The target is an aminodeoxychorismate lyase from the Microgenomates group, and the sequence shown may be just one domain of the protein.

Target sequence: MELELAAKKAGLTQVEIITLASIIERESKGGKDSPIIAGILLKRWREGWPLQADATVQYALANQRNSMGKDWQEVDWWPTKLTKDDLKINSPYNTYQYKGLPPGPICNPGLASIEAIIYPQETDYWFYLSNSQGKIHYAKTAEEHSENIEKYLK

The binder, an 89-residue minibinder, starts from this sequence: MKITIFDNKKGQYFRLEDVEEKDGKKKVVLIVFPANHDPFIIFLDGDDYIFDKESLKILKLVLKIRGLPELVDDAIKFLKENIPEFKEI

This is the structural model for those sequences.
């Protein structure tokens, strides 16, 4: 893949593509979902909405817990539940608290996630969530998203 | 699988482990503890990073973006020593 050429055509820097793709990698199982989630994230970013990506909060929490623990080998890096207080964590990676992209990538993205950012799917969806089985449920409004939360994350 | 600790004589530590996601899929995670810096985490998602040159190029770019390009060789060495399938292709 000619990342520099694709980035220039898409109007993105290599840093922006890799950073966004790292979020896709953590939020999506791949397949048809990755381009749709990319479309949502890019739309939010360009419209001045916070990305509000759970993966960025999970990353921030893992970093904080690791930096605090003397038993660093026992720190849980994969918190599977986020509380309302977790969404308030003071970190530049926390896309619930800060607009824009996090300071850098949260993982090594795969090629499919990079391609999803370069070739996103246009969509009317503004929200998404992943259930306990990794299935993605989309919503066009906050109300539909709240309904999806009640229905699929209980 | 949990593989912990690589003290590379520079005061740097690496932690490699399998993480099971909600869908039952396992991923390999590399956690980096650089010397004289606050610890931070770089997630290595997807098995592709283990086996091909494109994944290594992406890892190099990730570490450069994170401001630690000098860790690339140390991370590759750690991966080679602890993941039998890891190869530069």

The site on the target spans a tryptophan-rich loop (W72, W77, W78), the loop from G104 to P109, and helices bearing V15, I18, R26 and Y59. In the starting design, the binder's strands cover the tryptophans, while its first helix lies against target I18, P105 and P109.

All structures and outcomes here are predictions, and none has been checked by experiment. Each mutant changes binder residues in the parent, meaning the best design up to that point.

## Mutant 1

The predicted affinity conferred by K2->N + I65->Y trails that of the parent, which is kept. Binder I65, in the first helix, sits against target V15, I18 and P105. Tyrosine keeps those neighbours and also reaches target Q14, but its ring may be too bulky for this aliphatic patch. At binder position 2, asparagine gives up a faint contact with target Q73, so either change could be responsible.

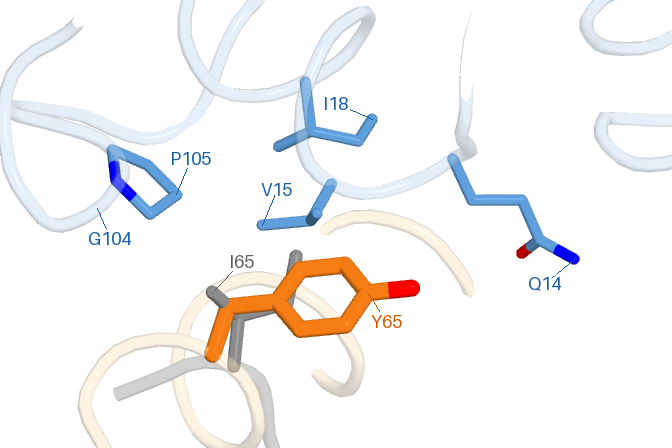
I65->Y beside target Q14, V15, I18 and P105, with the old side chain gray, the new one orange and target residues blue. Only one of the repeated predictions is pictured each time, with dashes for its possible hydrogen bonds; the text follows the consensus of the predictions, so the two can differ.

## Mutant 2

V19->A + I31->L + F43->R + Y49->E is predicted to be affinity-lowering and is dropped. Binder V19 and F43 both rest on target W78, and neither replacement does. Arginine at 43 makes a backbone hydrogen bond to target N108 but brings its positive charge close to target R26. Lost packing and charge repulsion are plausible costs. Binder L31 still meets target W77, and position 49 remains off the interface.

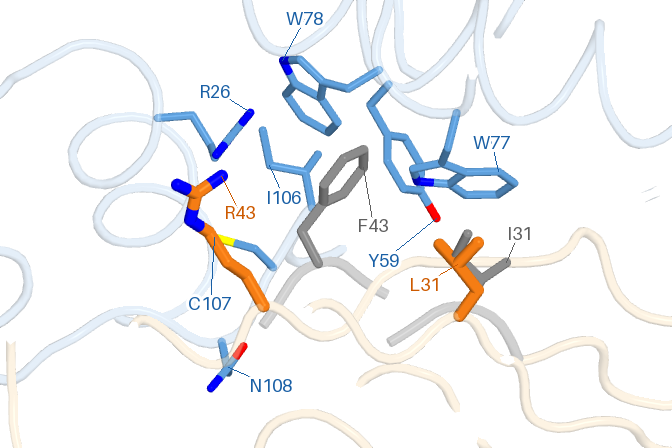
F43->R and I31->L near target R26, W77, W78 and C107.

## Mutant 3

With R15->W + L61->H, the binder likely ranks far below the parent, and both changes are discarded. The mutant has no reliable predicted placement. In the parent, binder R15 hydrogen-bonds to the backbone of target W72, Q73 and V75, a spread that tryptophan's lone ring NH cannot reproduce. Histidine also puts a polar ring where binder L61 meets the hydrophobic target I18.

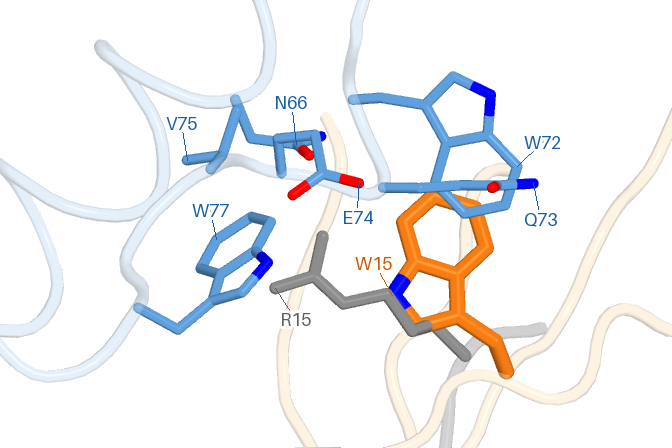
R15->W laid onto the earlier design's pose, near target W72, Q73 and V75.

## Mutant 4

Modelled affinity with Y49->E + L59->V falls short of the parent's, so the parent stays. Binder position 49 has no lasting target contact either way. Binder L59 only grazes target N108, whereas valine forms a backbone hydrogen bond to it. Meanwhile binder V62 leaves that asparagine, and binder R66 loses its bond to the backbone of target P105. A small shift of the helix might account for the decline.

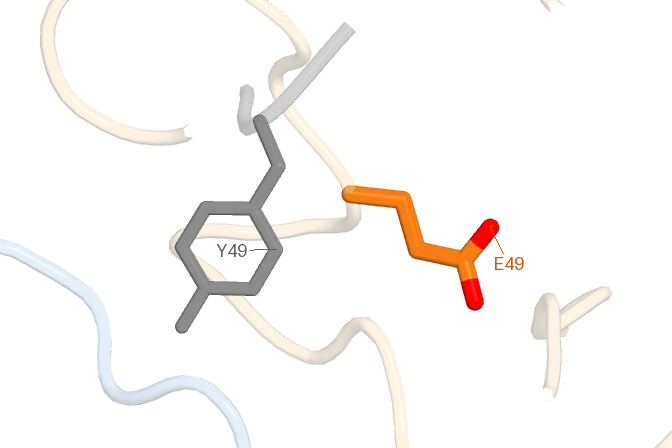
Y49->E, with the old binder laid onto the new pose and no target residue close enough to draw.

## Mutant 5

E21->D + V62->A is computed to be strongly affinity-lowering and is not kept. The model cannot place this mutant with confidence. In the parent, binder E21 forms a salt bridge with target R26, which the shorter aspartate may struggle to reach. Binder V62 lies against target P105 and N108, and alanine offers them less surface. This mutant alone cannot separate the two effects.

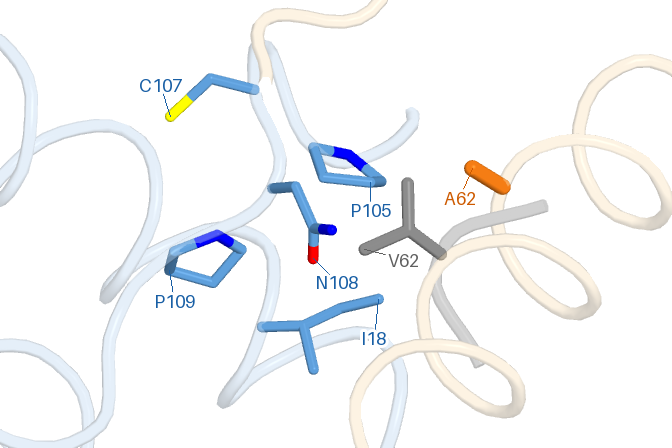
V62->A near target P105, C107, N108 and P109.

## Mutant 6

With K22->D + F33->M + P39->K + F43->Y, the binder is expected to rank below the parent, which stands. Binder K22 loses its contact with target S132 on becoming aspartate. Methionine at 33 keeps target W72 but trades N66 for W77, and lysine at 39 drops proline's marginal contacts. Tyrosine at 43 preserves the packing on target W78 and C107. The contacts single out no one cause.

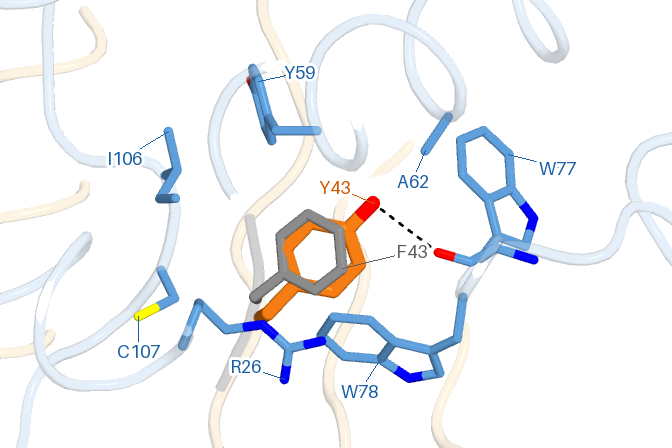
F43->Y near target R26, W77, W78 and C107.

## Mutant 7

The predicted affinity conferred by I5->A + F40->K + L61->D + I65->V is far below the parent's, and the set is dropped. No dependable pose emerges. Aspartate at binder position 61 would put a charge against target I18, while valine at 65 shortens the side chain covering target V15, I18 and P105. Alanine at 5 offers less to target W72, and lysine at 40 replaces a ring near target Y59. The combined loss of hydrophobic surface is a likely cause.

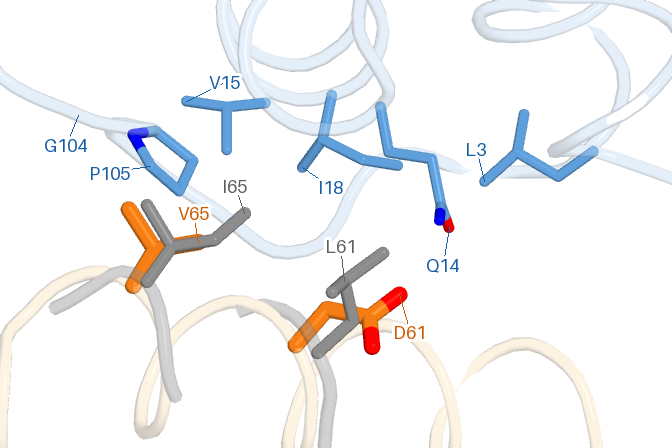
I65->V and L61->D laid onto the earlier design's pose, near target V15, I18 and P105.

## Mutant 8

L44->P + D45->N + I58->Q + L59->N is modelled as severely affinity-lowering and is discarded. Its position on the target is uncertain. Binder I58 normally covers target P109 and I114, a nonpolar surface that probably suits glutamine poorly. The other positions have little or no target contact, but proline at 44 removes a backbone NH from the fourth strand and could disturb the binder's fold.

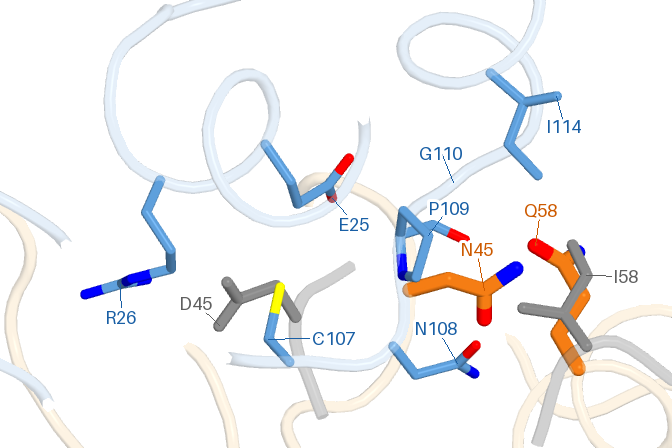
I58->Q and D45->N with target E25, R26, P109 and I114.

## Mutant 9

With I5->L + L44->F + Y49->F + L59->A, the binder likely ranks below the parent, so nothing carries forward. Binder I5, in the first strand, touches target W72 and Q73, while leucine keeps only W72. Binder positions 44 and 49 stay clear of the target, and 59 still just brushes target N108. These small differences do not clearly explain the result.

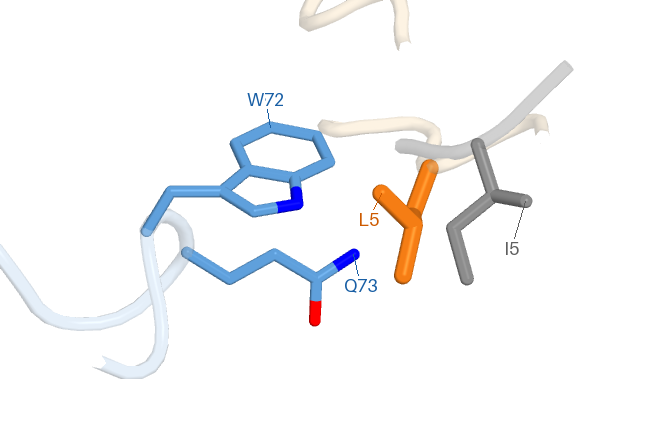
I5->L beside target W72 and Q73.

## Mutant 10

The predicted affinity conferred by S55->E + V62->A exceeds that of the parent, and this mutant becomes the new parent. Alanine at binder position 62 keeps target P105 and releases N108, while position 55 makes no lasting contact as either residue. Elsewhere, binder K27 gains a salt bridge with target E25, binder T4 and P39 reach target W72 and N63 respectively, and binder F43 leaves target W78.

The smaller side chain may let the binder settle differently, though neither change is tested alone. Since V62->A also appears in mutant 5, E21->D becomes the likelier cause of that loss.

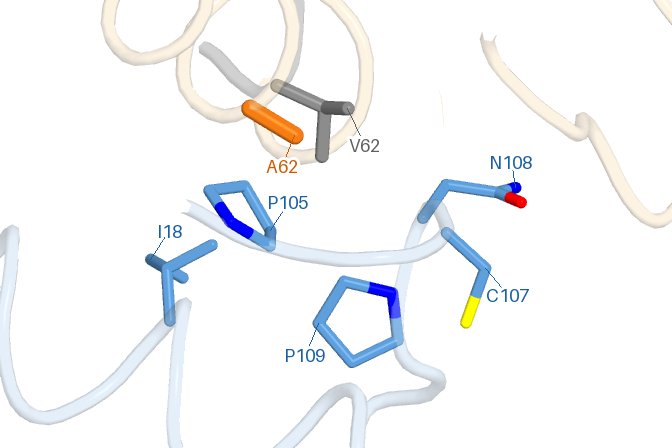
V62->A with target I18, P105, N108 and P109.

## Mutant 11

K2->E + I41->L is predicted to be affinity-preserving and is not adopted. Leucine at binder position 41 keeps target W77 and W78, exchanges Y59 for C107, and forms main-chain hydrogen bonds with target I106 and N108. Glutamate at 2 loses the lysine's bond to the backbone of target Q73, and the salt bridge from binder K27 to target E25 disappears. The gains and losses may cancel.

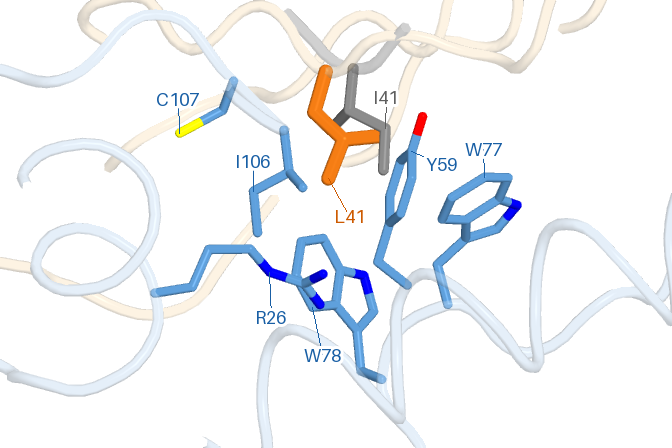
I41->L among target Y59, W77, W78, I106 and C107.

## Mutant 12

With R15->Y + P39->A, the binder likely ranks alongside the parent, which stays. Tyrosine at binder position 15 rests on target W77 but gives up arginine's hydrogen bonds to target N66, W72 and V75. Backbone bonds may compensate: binder A39 adds one to target N63, and binder I41 gains one to target I106. Arginine therefore seems replaceable here, and lost hydrogen bonds alone may not explain mutant 3.

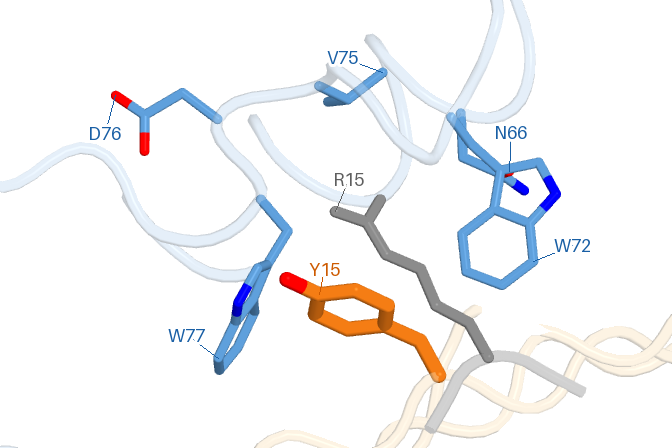
R15->Y near target N66, W72, V75 and W77.

## Mutant 13

Computed affinity with F6->V + V29->Q + D38->L + I41->P surpasses the parent's, and all four changes pass into the new parent. Binder V29 lies against target W77, whereas glutamine hydrogen-bonds to target W78. Binder D38 only skims the target, but leucine packs against target N63 and Y93, plausibly because an uncharged side chain is easier to bury there.

Proline at 41 retains target Y59, W77 and W78, and its ring is a natural partner for aromatic faces. Valine at 6 sheds a faint contact with target W72, while binder F43 regains target W78. The credit belongs to the set as a whole.

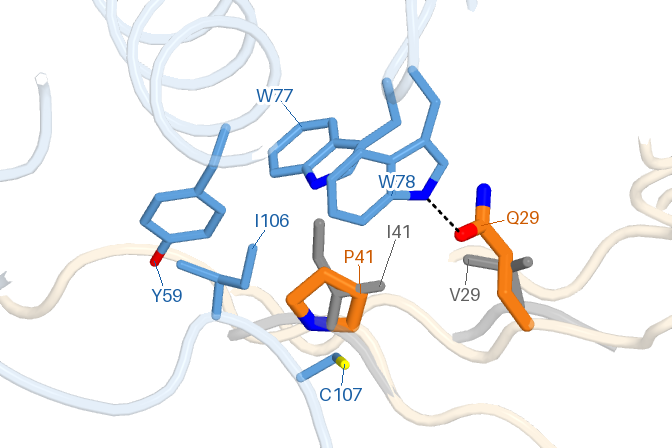
I41->P and V29->Q near target Y59, W77 and W78.

## Mutant 14

D23->Y + A62->V is predicted to be strongly affinity-lowering and is dropped. Binder loop residue 23 moves from target K29 to target R26, where tyrosine packs and forms a hydrogen bond. Binder E21 loses its salt bridge to that arginine, and binder K22 loses its bonds to target S130 and N131, so the tyrosine may be displacing the loop. Valine at 62 restores contact with target N108, but its own effect cannot be isolated.

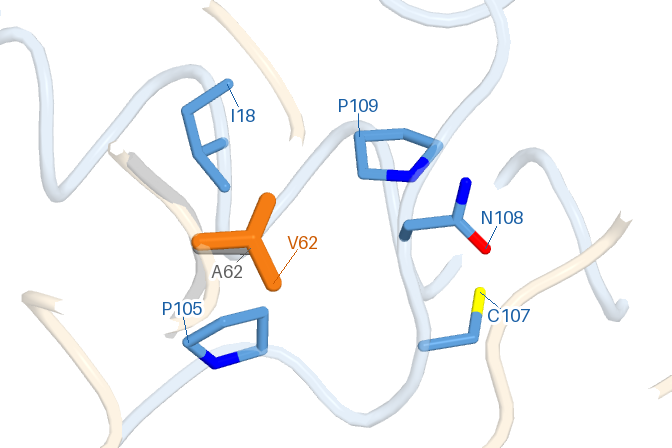
A62->V near target P105, C107, N108 and P109.

## Mutant 15

With Y13->P + I31->V + F43->Q + L61->M, the binder is expected to rank far below the parent and is set aside. Glutamine at binder position 43 keeps the backbone bond to target N108 but loses the ring's packing on target R26, W78 and C107. Methionine at 61 hardly reaches target Q14 and I18, which leucine covers. Binder P13 and V31 still touch target W72 and W77 respectively, although proline may strain the second strand. Thinner packing is a plausible cause.

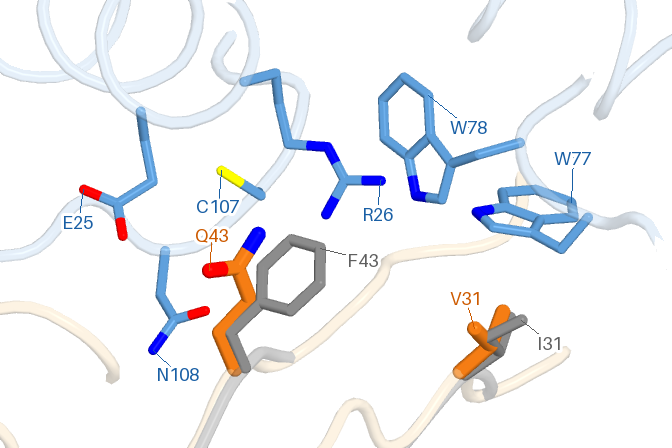
F43->Q and I31->V near target R26, W77, W78 and C107.

## Mutant 16

The predicted affinity conferred by F43->R + E54->K + I58->M + L61->F lies far below that of the parent, which is retained. The mutant cannot be placed reliably. Arginine at binder position 43 would again remove the ring beside target W78 and bring like charge toward target R26. Methionine at 58 and phenylalanine at 61 reshape the helix face that meets target P109, I114 and I18, and position 54 reverses charge near target M1. Any of these could contribute.

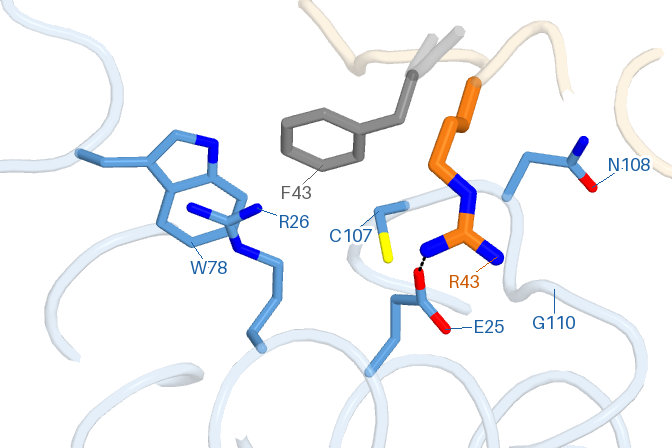
F43->R near target E25, R26, W78 and C107.

## The final design

The best design is mutant 13, carrying F6->V + V29->Q + D38->L + I41->P + S55->E + V62->A. It is predicted to bind far better than the starting design, with a confidently modelled interface.

Final sequence: MKITIVDNKKGQYFRLEDVEEKDGKKKVQLIVFPANHLPFPIFLDGDDYIFDKEELKILKLALKIRGLPELVDDAIKFLKENIPEFKEI

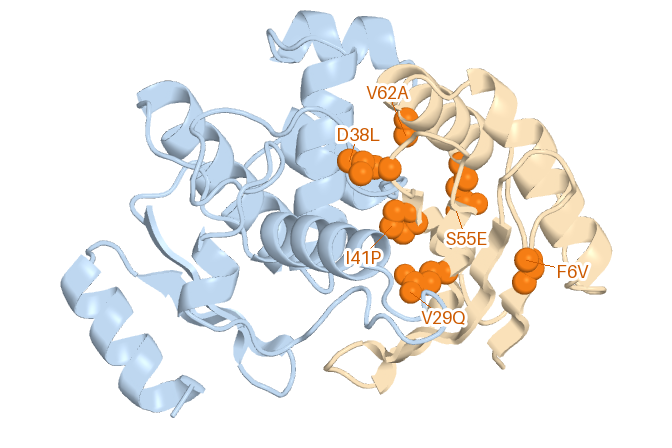
The whole final complex, with the target pale blue, the binder pale orange and side chains that differ from the start as orange spheres.

## What this target wants

Because every mutant combines changes, preferences at single positions are inferences. On the binder's first helix, the predictions favor aliphatic side chains: I58 against target P109 and I114, L61 against target I18, a small A62 against target P105, and I65 against target V15, I18 and P105. Binder R66 adds hydrogen bonds to target Y59, Y93 and the backbone of P105.

Around the target's tryptophans, they favor nonpolar packing from binder I31, F33, P41 and F43, with Q29 hydrogen-bonding to target W78 and L38 covering target Y93. Binder R15 bonds to the backbone of the same loop, though tyrosine is tolerated alongside P39->A. At the polar edge, the favored design pairs binder E21 with target R26, binder K27 with target E25, and binder K22 with target S130 and N131.

The predictions argue against polar or bulky aromatic replacements at binder positions 58, 61 and 65, arginine or glutamine at 43, and changes at 21 to 23 that disturb the contacts with target R26 or the S130 region.